Student: The target is a DNA repair protein Rad52/59/22 domain-containing protein from Desulfonema limicola.

Target sequence: MTGNPLPYFNLEDLGKPFAEDDIEWRVQRAGVSGNRPWAMVLAYVTNRAIMERLDKIVGPENWQNDYKAGPEGGTLCGLSIKIGSEWITKWDGAEKTNIEAVKGALSGSMKRSAVHWGIGRYLYKLEATFAIITPNGKYYQKEKKNQYPSFKWNPPNLPAWAVATPEESQTAPKSYNSQKQSAQQDTPGKTMIDEVQHRILEDAITNLSILNKLDKAQFRTRVRAFCMKKWGINNWWRNNRPGIDVENYNILMNKLGEFAIKMKQEEQEDKATVSNAHMKGTKASYEMDNLASHPHHDRIGDA

Starting minibinder: SIVKFIDKLFGLSPKQRRIFERMEKHEIFRNILEIIEDLYKKGEISRKELRSFLDQAMRNFLSDERKKEKEE

Predicted complex (target, then binder):
């Protein structure tokens, strides 16, 4: 053990319960009984809450994610924490699926690697249970052809041992809705992203860098430059404040998705040993303006 | 009735029976109990799963009752 006299943080605090707002519910199974839809659901910690917990307990410069393509196209996440002078990494992965599941694979792999550090591990003691089906439910389940209709639902309550105390909740995020602006004002440019959208964007950037064997920090910088050029946005997120609205965020996410699709098509062509392989490395590989490989300084030392 | 079915399988205490009787009168929780029973009778869940789902439903019901008492 490296004996680091200070600073000190207690890693056991990573495993403390999370507030209800930090927990999201996912359908594990759904069906019908007679004419009544039903859903069995599981609780998960949001990626936002995982990152906030890490920031608070170990410090934002003392943890990082790395993503790698797994065998057969799955996604592996390595969650690293600096302890003393050393970085320790714990790996896990999420299912390989087609590319439109990028958000799910990134989210799942991070959640699984976080469990290795104890974050959210207590929720894995819960078994799936039935949701409360109600027309005014917080969650929506899209119909599945020949199996069940669409329906809305609310999650069940957590058992008492799984509920965070007020002290464990940490400062709840400032009410995102403490100012219910004229509720009829869903103006597209005024609705800013929330913390979940921010983490999904960061996770997507990470996954695309892994899938394309690009330096993550450099790729992130190119995405930031695209946002600056396109919308004049310096930071899409800083000091717990969003800098990009939902509409522009959705455009950005679509652009990243289009990039991922093109890279997957090029990967298949390379395996087929196309007769003109030098053509594959040309400009046609990219759609986003500044995501083309144009590193002004590409001197990327490791660490 | 659903309570009799559960009692026959697991042998409910008087306290547990009264809780399930209250659940049966509650529209939402009655529907949950009926769904669980249907899935078990169709062989889609095991006896162990049946017990687990009933325990979870009972705990959710009691928690919901506590919340409504506080909201008064």
């Amino acid at each position: 053990m490296t004996g680091n006299p200070l600073p000190y943080f207690n890693l056991e605090d990573l495993g403390k319960p999370f507030a209800e707002d930090d927990i999201e519910w996912r359908v594990q199974r759904a069906g019908v009984s007679g004419n009544r839809p039903w859903a069995m659901v599981l609780a998960y910690v949001t990626n936002r809450a995982i990152m906030e917990r890490l920031d608070k307990i170990v410090g934002p410069e003392n943890w990082q994610n790395d993503y790698k393509a797994g065998p057969e196209g799955g996604t592996l996440c390595g969650l690293s924490i600096k302890i003393g002078s050393e970085w320790i990494t714990k790996w896990d992965g999420a299912e390989k699926t087609n590319i439109e599941a990028v958000k799910g694979a990134l989210s799942g792999s991070m959640k699984r690697s976080a469990v290795h550090w104890g974050i959210g591990r207590y929720l894995y003691k819960l078994e799936a249970t039935f949701a409360i089906i109600t027309p005014n439910g917080k969650y929506y389940q899209k119909e599945k052809k020949n199996q069940y209709p669409s329906f809305k639902w609310n999650p069940p309550n957590l058992p008492a041992w799984a509920v965070a105390t007020p002290e464990e909740s940490q400062t709840a995020p400032k009410s995102y809705n403490s100012q219910k602006q004229s509720a009829q004002q869903d103006t597209p440019g005024k609705t800013m992203i929330d913390e979940v959208q921010h983490r999904i964007l960061e996770d997507a950037i990470t996954n695309l860098s892994i899938l394309n064997k690009l330096d993550k920090a450099q790729f992130r910088t190119r995405v930031r430059a695209f946002c600056m050029k396109k919308w004049g946005i310096n930071n899409w997120w800083r000091n717990n404040r969003p800098g990009i609205d939902v509409e522009n965020y959705n455009i950005l996410m679509n652009k990243l998705g289009e990039f991922a699709i093109k890279m997957k098509q090029e990967e298949q062509e390379d395996k087929a040993t196309v007769s003109n392989a030098h053509m594959k490395g040309t400009k046609a590989s990219y759609e986003m303006d500044n995501l083309a490989s144009h590193p002004h300084h590409d001197r990327i030392g490791d660490a | 009735s659903i309570v009799k079915f559960i009692d026959k399988l697991f042998g409910l205490s008087p306290k547990q029976r009264r809780i399930f009787e209250r659940m049966e009168k509650h529209e939402i929780f009655r529907n949950i109990l009926e769904i669980i029973e249907d899935l078990y009778k169709k062989g889609e869940i095991s006896r162990k799963e049946l017990r687990s789902f009933l325990d979870q439903a009972m705990r959710n019901f009691l928690s919901d009752e506590r919340k409504k008492e506080k909201e008064e």

Tutor: Every structure and effect we discuss is computed, and none is measured.

Student: What does Q56N, in the binder's fourth helix, do?

Tutor: The starting design has no reliable predicted placement, so Gln56 has no contacts to describe. The variant comes out ahead in the prediction and becomes the parent sequence. Asn56 rests against the target's Thr129, where a shorter amide may fit more easily.

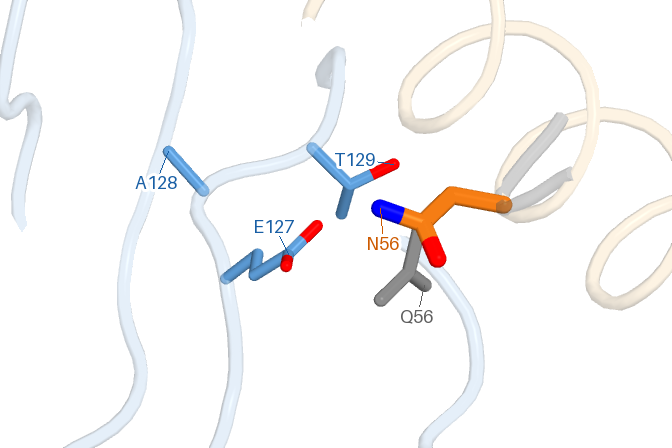
Q56N near target Glu127, Ala128 and Thr129, with the old side chain in gray, the new one in orange and target residues in blue. Only one of the repeated predictions is pictured each time, with dashes for its possible hydrogen bonds; a bond that most other predictions lack is treated as absent in the text.

Student: And I36E, in the third helix?

Tutor: Ile36 lies against the target's Phe130. The change is expected to hurt, and the binder's placement becomes uncertain. A charged group probably sits poorly against that nonpolar ring.

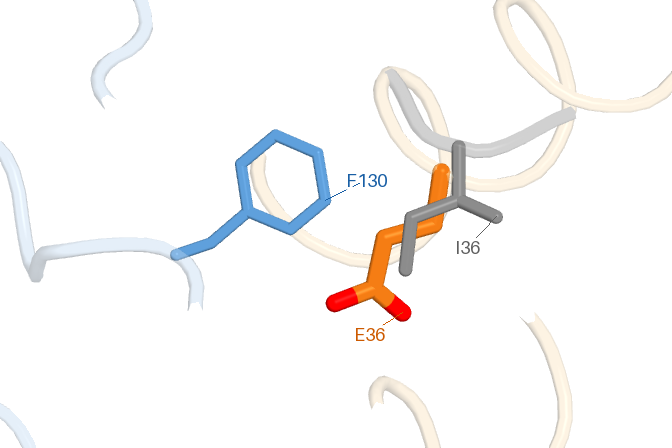
I36E beside target Phe130.

Student: What about L39A, one turn along?

Tutor: Leu39 touches the target's Trp38 and Phe130. With alanine, the variant is predicted to bind much worse and has no dependable docking position. Alanine is probably too short to cover those aromatic side chains.

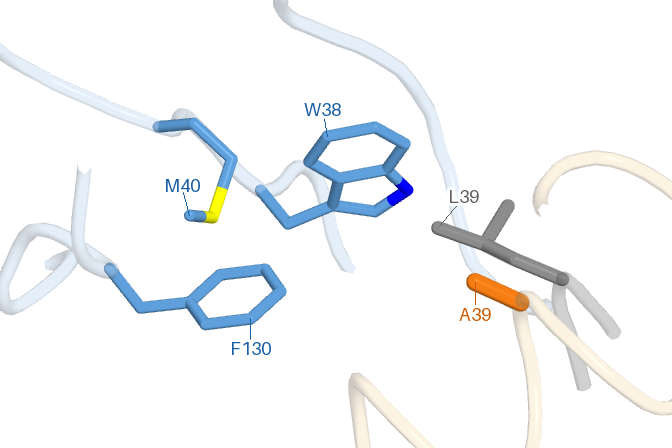
L39A with target Trp38, Met40 and Phe130.

Student: How does F53Q, in the fourth helix, fare?

Tutor: Phe53 sits against the target's Met40 and Phe130. The predicted effect is strongly positive, making this the parent sequence. Gln53 keeps both contacts and hydrogen-bonds to the backbone of target Ala128. The binder shifts: its Phe29 meets target Ile132 and its Asn56 bonds to target Glu127, while its Asn60 leaves target Asn157. Glutamine likely suits a spot where nonpolar side chains border exposed backbone.

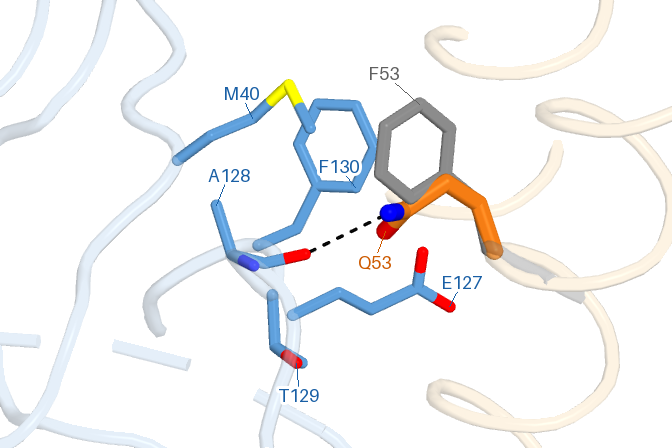
F53Q, with the old binder laid onto the new pose, among target Met40, Glu127, Ala128, Thr129 and Phe130.

Student: What happens with Q53Y?

Tutor: It replaces the glutamine that touches target Met40 and Phe130 and bonds to Ala128. The variant falls far behind in the prediction. Tyr53 retains the packing but not the backbone bond, and the binder's Phe29 and Asn56 lose target Ile132 and Glu127 respectively. Its hydroxyl presumably cannot reach where the amide does.

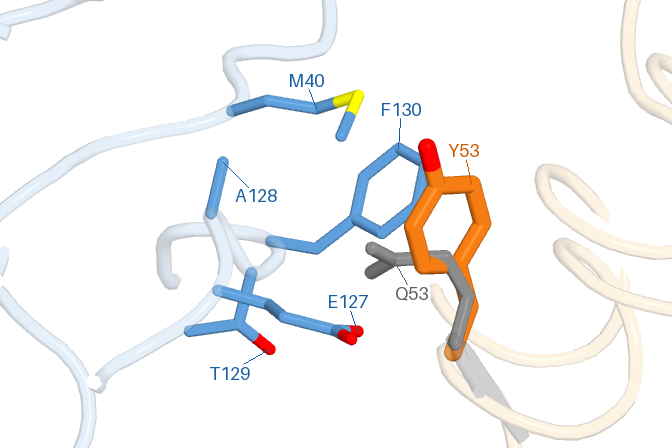
Q53Y with target Met40, Glu127, Ala128, Thr129 and Phe130.

Student: And Q53L, replacing that same glutamine?

Tutor: It is predicted to bind worse. Leu53 also touches target Met40 and Phe130, but its side chain cannot hydrogen-bond. Binder Asn56 switches from target Glu127 to the Ala128 backbone, binder Glu44 gains a backbone bond to target Arg29, and binder Leu39 loses target Phe130. Packing alone seems insufficient at position 53, so glutamine stays.

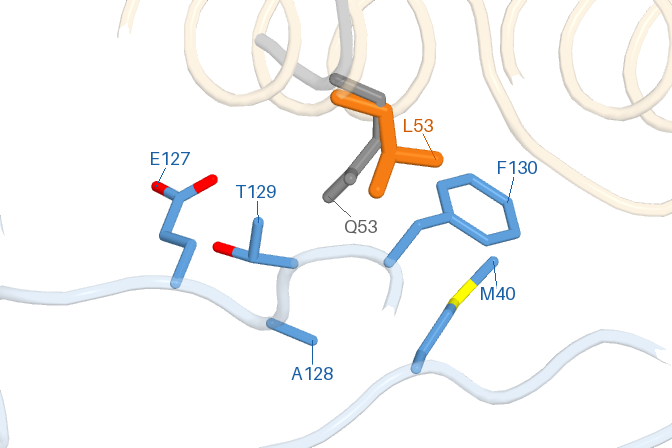
Q53L with target Met40, Glu127, Ala128, Thr129 and Phe130.

Student: What does I45T do in the loop between those helices?

Tutor: Ile45 only grazes the target's Arg29. The predicted effect is negative. Thr45 makes no lasting target contact, the binder moves, and its Gln53 loses the bond to target Ala128. Isoleucine may help position the helices, though the contacts do not establish that.

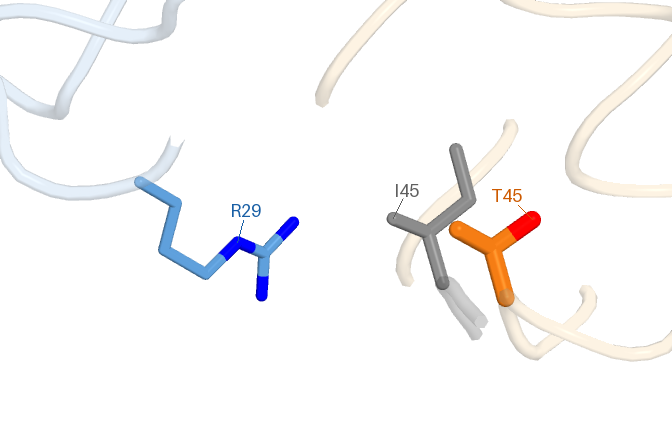
I45T near target Arg29.

Student: What about I32F, in the third helix?

Tutor: Ile32 leans on the target's Phe130. The change is expected to hurt badly, and no convincing placement remains. A rigid ring may be too bulky here.

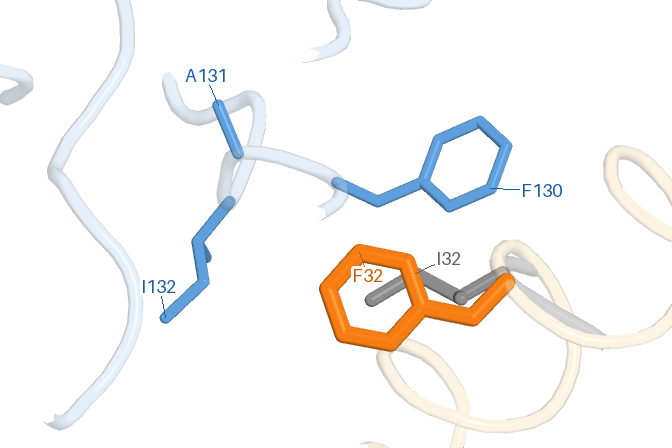
I32F with target Phe130, Ala131 and Ile132.

Student: How does I36A turn out?

Tutor: Ile36 is also against target Phe130. Alanine is predicted to be helpful, and this variant becomes the parent sequence. Ala36 still touches the ring as the binder resettles. Binder Gln53 gains a bond to the Phe130 backbone, binder Asn60 meets target Asn157, and binder Ser63 trades packing on Asn157 for a hydrogen bond. Binder Asn56 loses its bond to target Glu127. The small methyl group may let the helices sit more snugly.

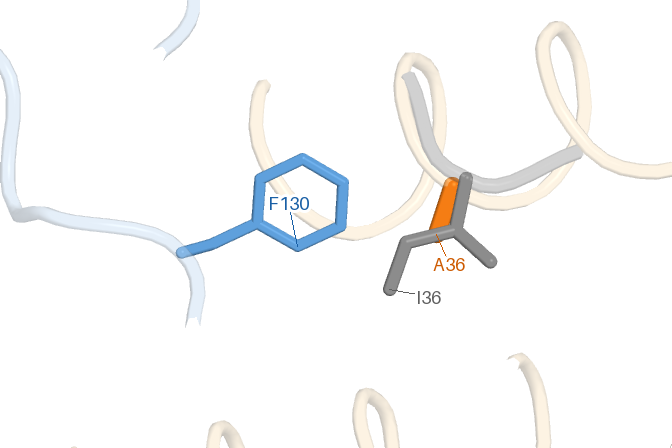
I36A beside target Phe130.

Student: And its neighbor, with I35Y?

Tutor: Ile35 nestles among the target's Ser33, Arg36, Trp38 and Phe130. Tyrosine is predicted to be very harmful, leaving the binding position unresolved. So enclosed a site probably lacks room for the ring.

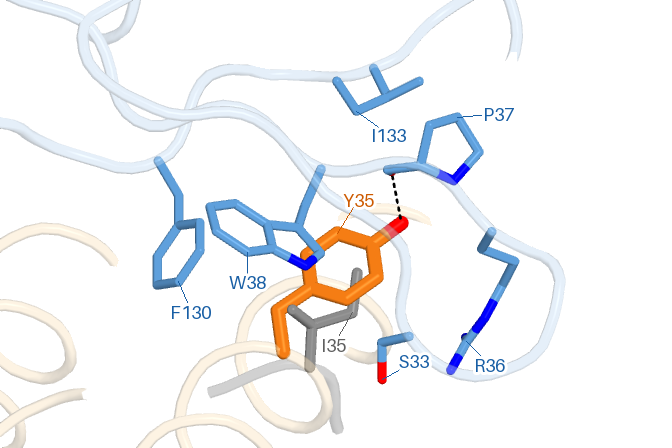
I35Y among target Ser33, Arg36, Pro37, Trp38, Phe130 and Ile133.

Student: What is the effect of A36W?

Tutor: Ala36 contacts target Phe130. The variant comes out far behind in the prediction, with no trustworthy placement. Tryptophan likely crowds out the fit that alanine allows.

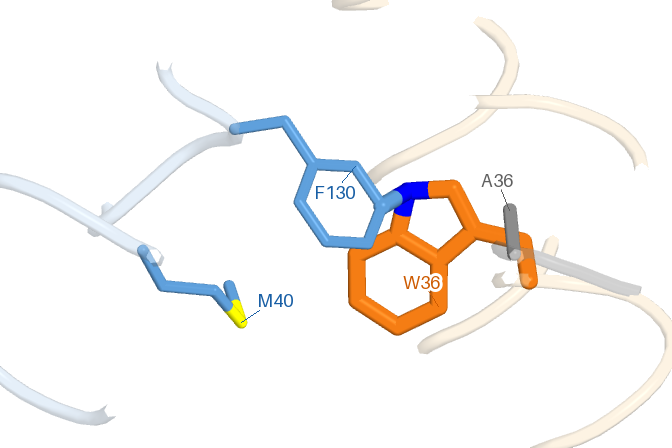
A36W with target Met40 and Phe130.

Student: What about N60S, in the fourth helix?

Tutor: Asn60 touches the target's Pro156 and Asn157, bonding to the latter's backbone and side chain. Serine is predicted to be harmless, but brings no gain, so asparagine stays. Ser60 keeps only the backbone bond. Binder Gln53 and Arg59 gain packing on target Thr129 and Leu158 respectively, while binder Ile28 loses target Ile132. Gains and losses may cancel.

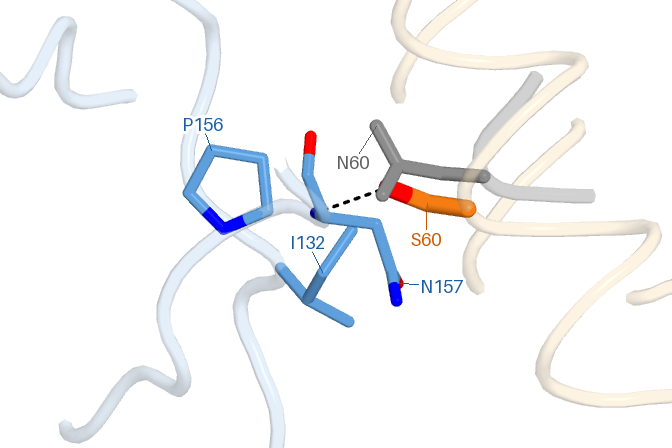
N60S with target Ile132, Pro156 and Asn157.

Student: And K67R, farther along?

Tutor: Lys67 has no persistent contact with the target. The prediction is essentially unchanged, and lysine is kept. Arg67 finds no regular partner either, which probably explains why swapping positive charges matters little.

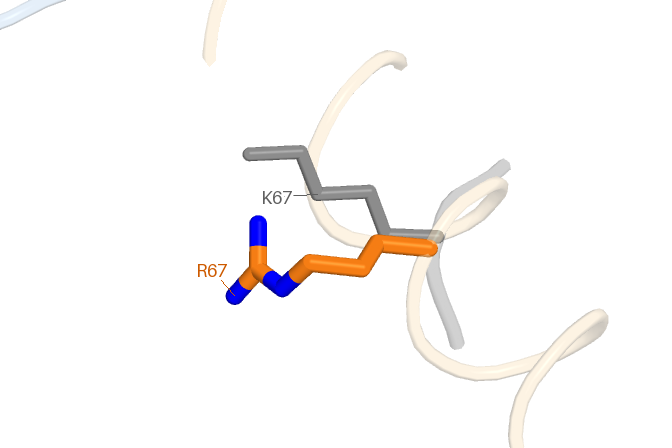
K67R, with no target residue close enough to be drawn.

Student: How does A36V compare with the parent sequence?

Tutor: It replaces the methyl group resting on target Phe130, and is predicted to bind much worse. Val36 still touches the ring, but binder Gln53 loses its bond to that residue's backbone. Binder Arg59 loses its bond to target Asn157 and its packing on Pro159, although binder Lys67 gains a bond to Asn157. Branching may disturb the fit, but the contacts do not explain why valine trails alanine by more than the larger isoleucine does.

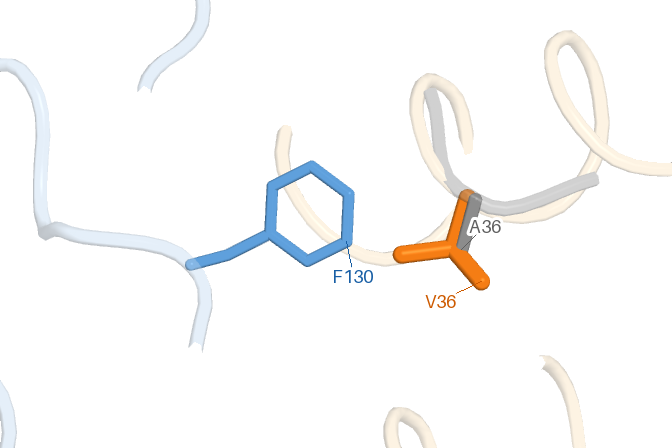
A36V beside target Phe130.

Student: What does F29Y do in the third helix?

Tutor: Phe29 lies on the target's Ile132. The predicted effect is neutral, so phenylalanine remains. Tyr29 preserves that contact, suggesting the hydroxyl is tolerated. Binder Ser63, Asp64 and Lys67 gain contacts with target Asn157, without a net predicted benefit.

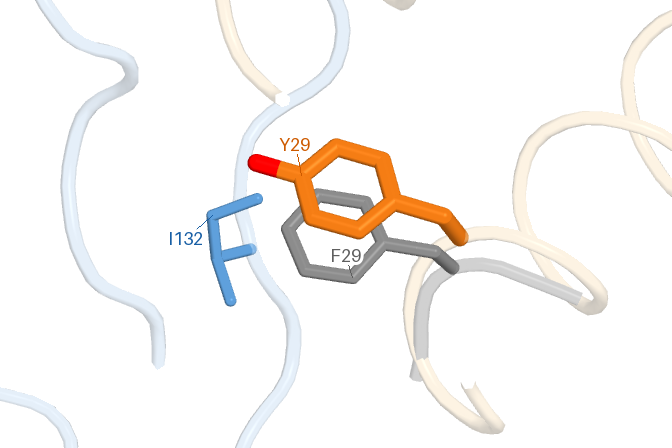
F29Y beside target Ile132.

Student: And N31H?

Tutor: Asn31 hydrogen-bonds to the target's Arg36. Histidine is expected to hurt and is not kept. His31 maintains the bond and adds packing on that arginine, so the contacts do not account for the setback.

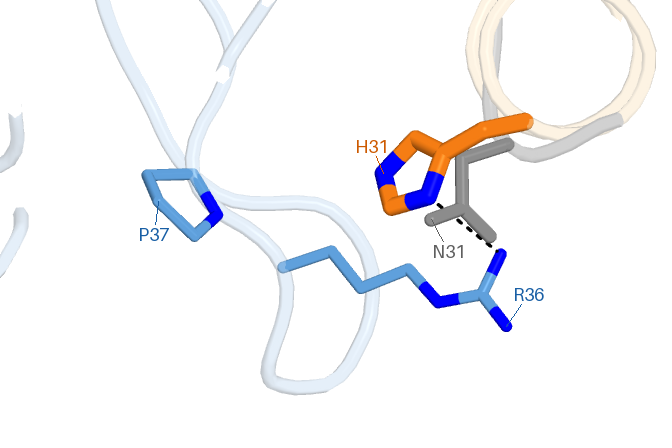
N31H with target Arg36 and Pro37.

Student: Which design is best overall?

Tutor: The one carrying Q56N, F53Q and I36A. It is predicted to bind much better than the start, with a confidently modelled interface.

Final sequence: SIVKFIDKLFGLSPKQRRIFERMEKHEIFRNILEIAEDLYKKGEISRKELRSQLDNAMRNFLSDERKKEKEE

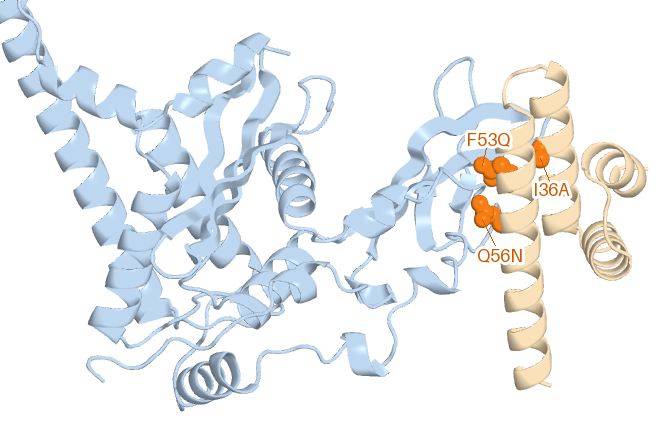
The whole final complex, with the target in pale blue, the binder in pale orange and side chains that differ from the start as orange spheres.

Student: So what does this target want from a binder?

Tutor: The predictions favor a close nonpolar fit around the target's Phe130 and Trp38. On the binder, that means isoleucine at 32 and 35, leucine at 39 and a small alanine at 36. Either phenylalanine or tyrosine at 29 covers target Ile132.

Alongside that patch, they favor amides: binder Gln53 bonding to the backbone of target Ala128 and Phe130, binder Asn56 against target Thr129, and binder Asn31 at target Arg36. Binder Arg59, Asn60 and Ser63 engage the target loop around Asn157, with serine also acceptable at 60. Binder Glu34 and Glu49 form modelled salt bridges with target Arg36 and Arg29 respectively, though no variant tests them.

The predictions argue against aromatic rings at binder positions 32, 35, 36 and 53, charge or branching at 36, leucine at 53, alanine at 39, threonine at 45 and histidine at 31.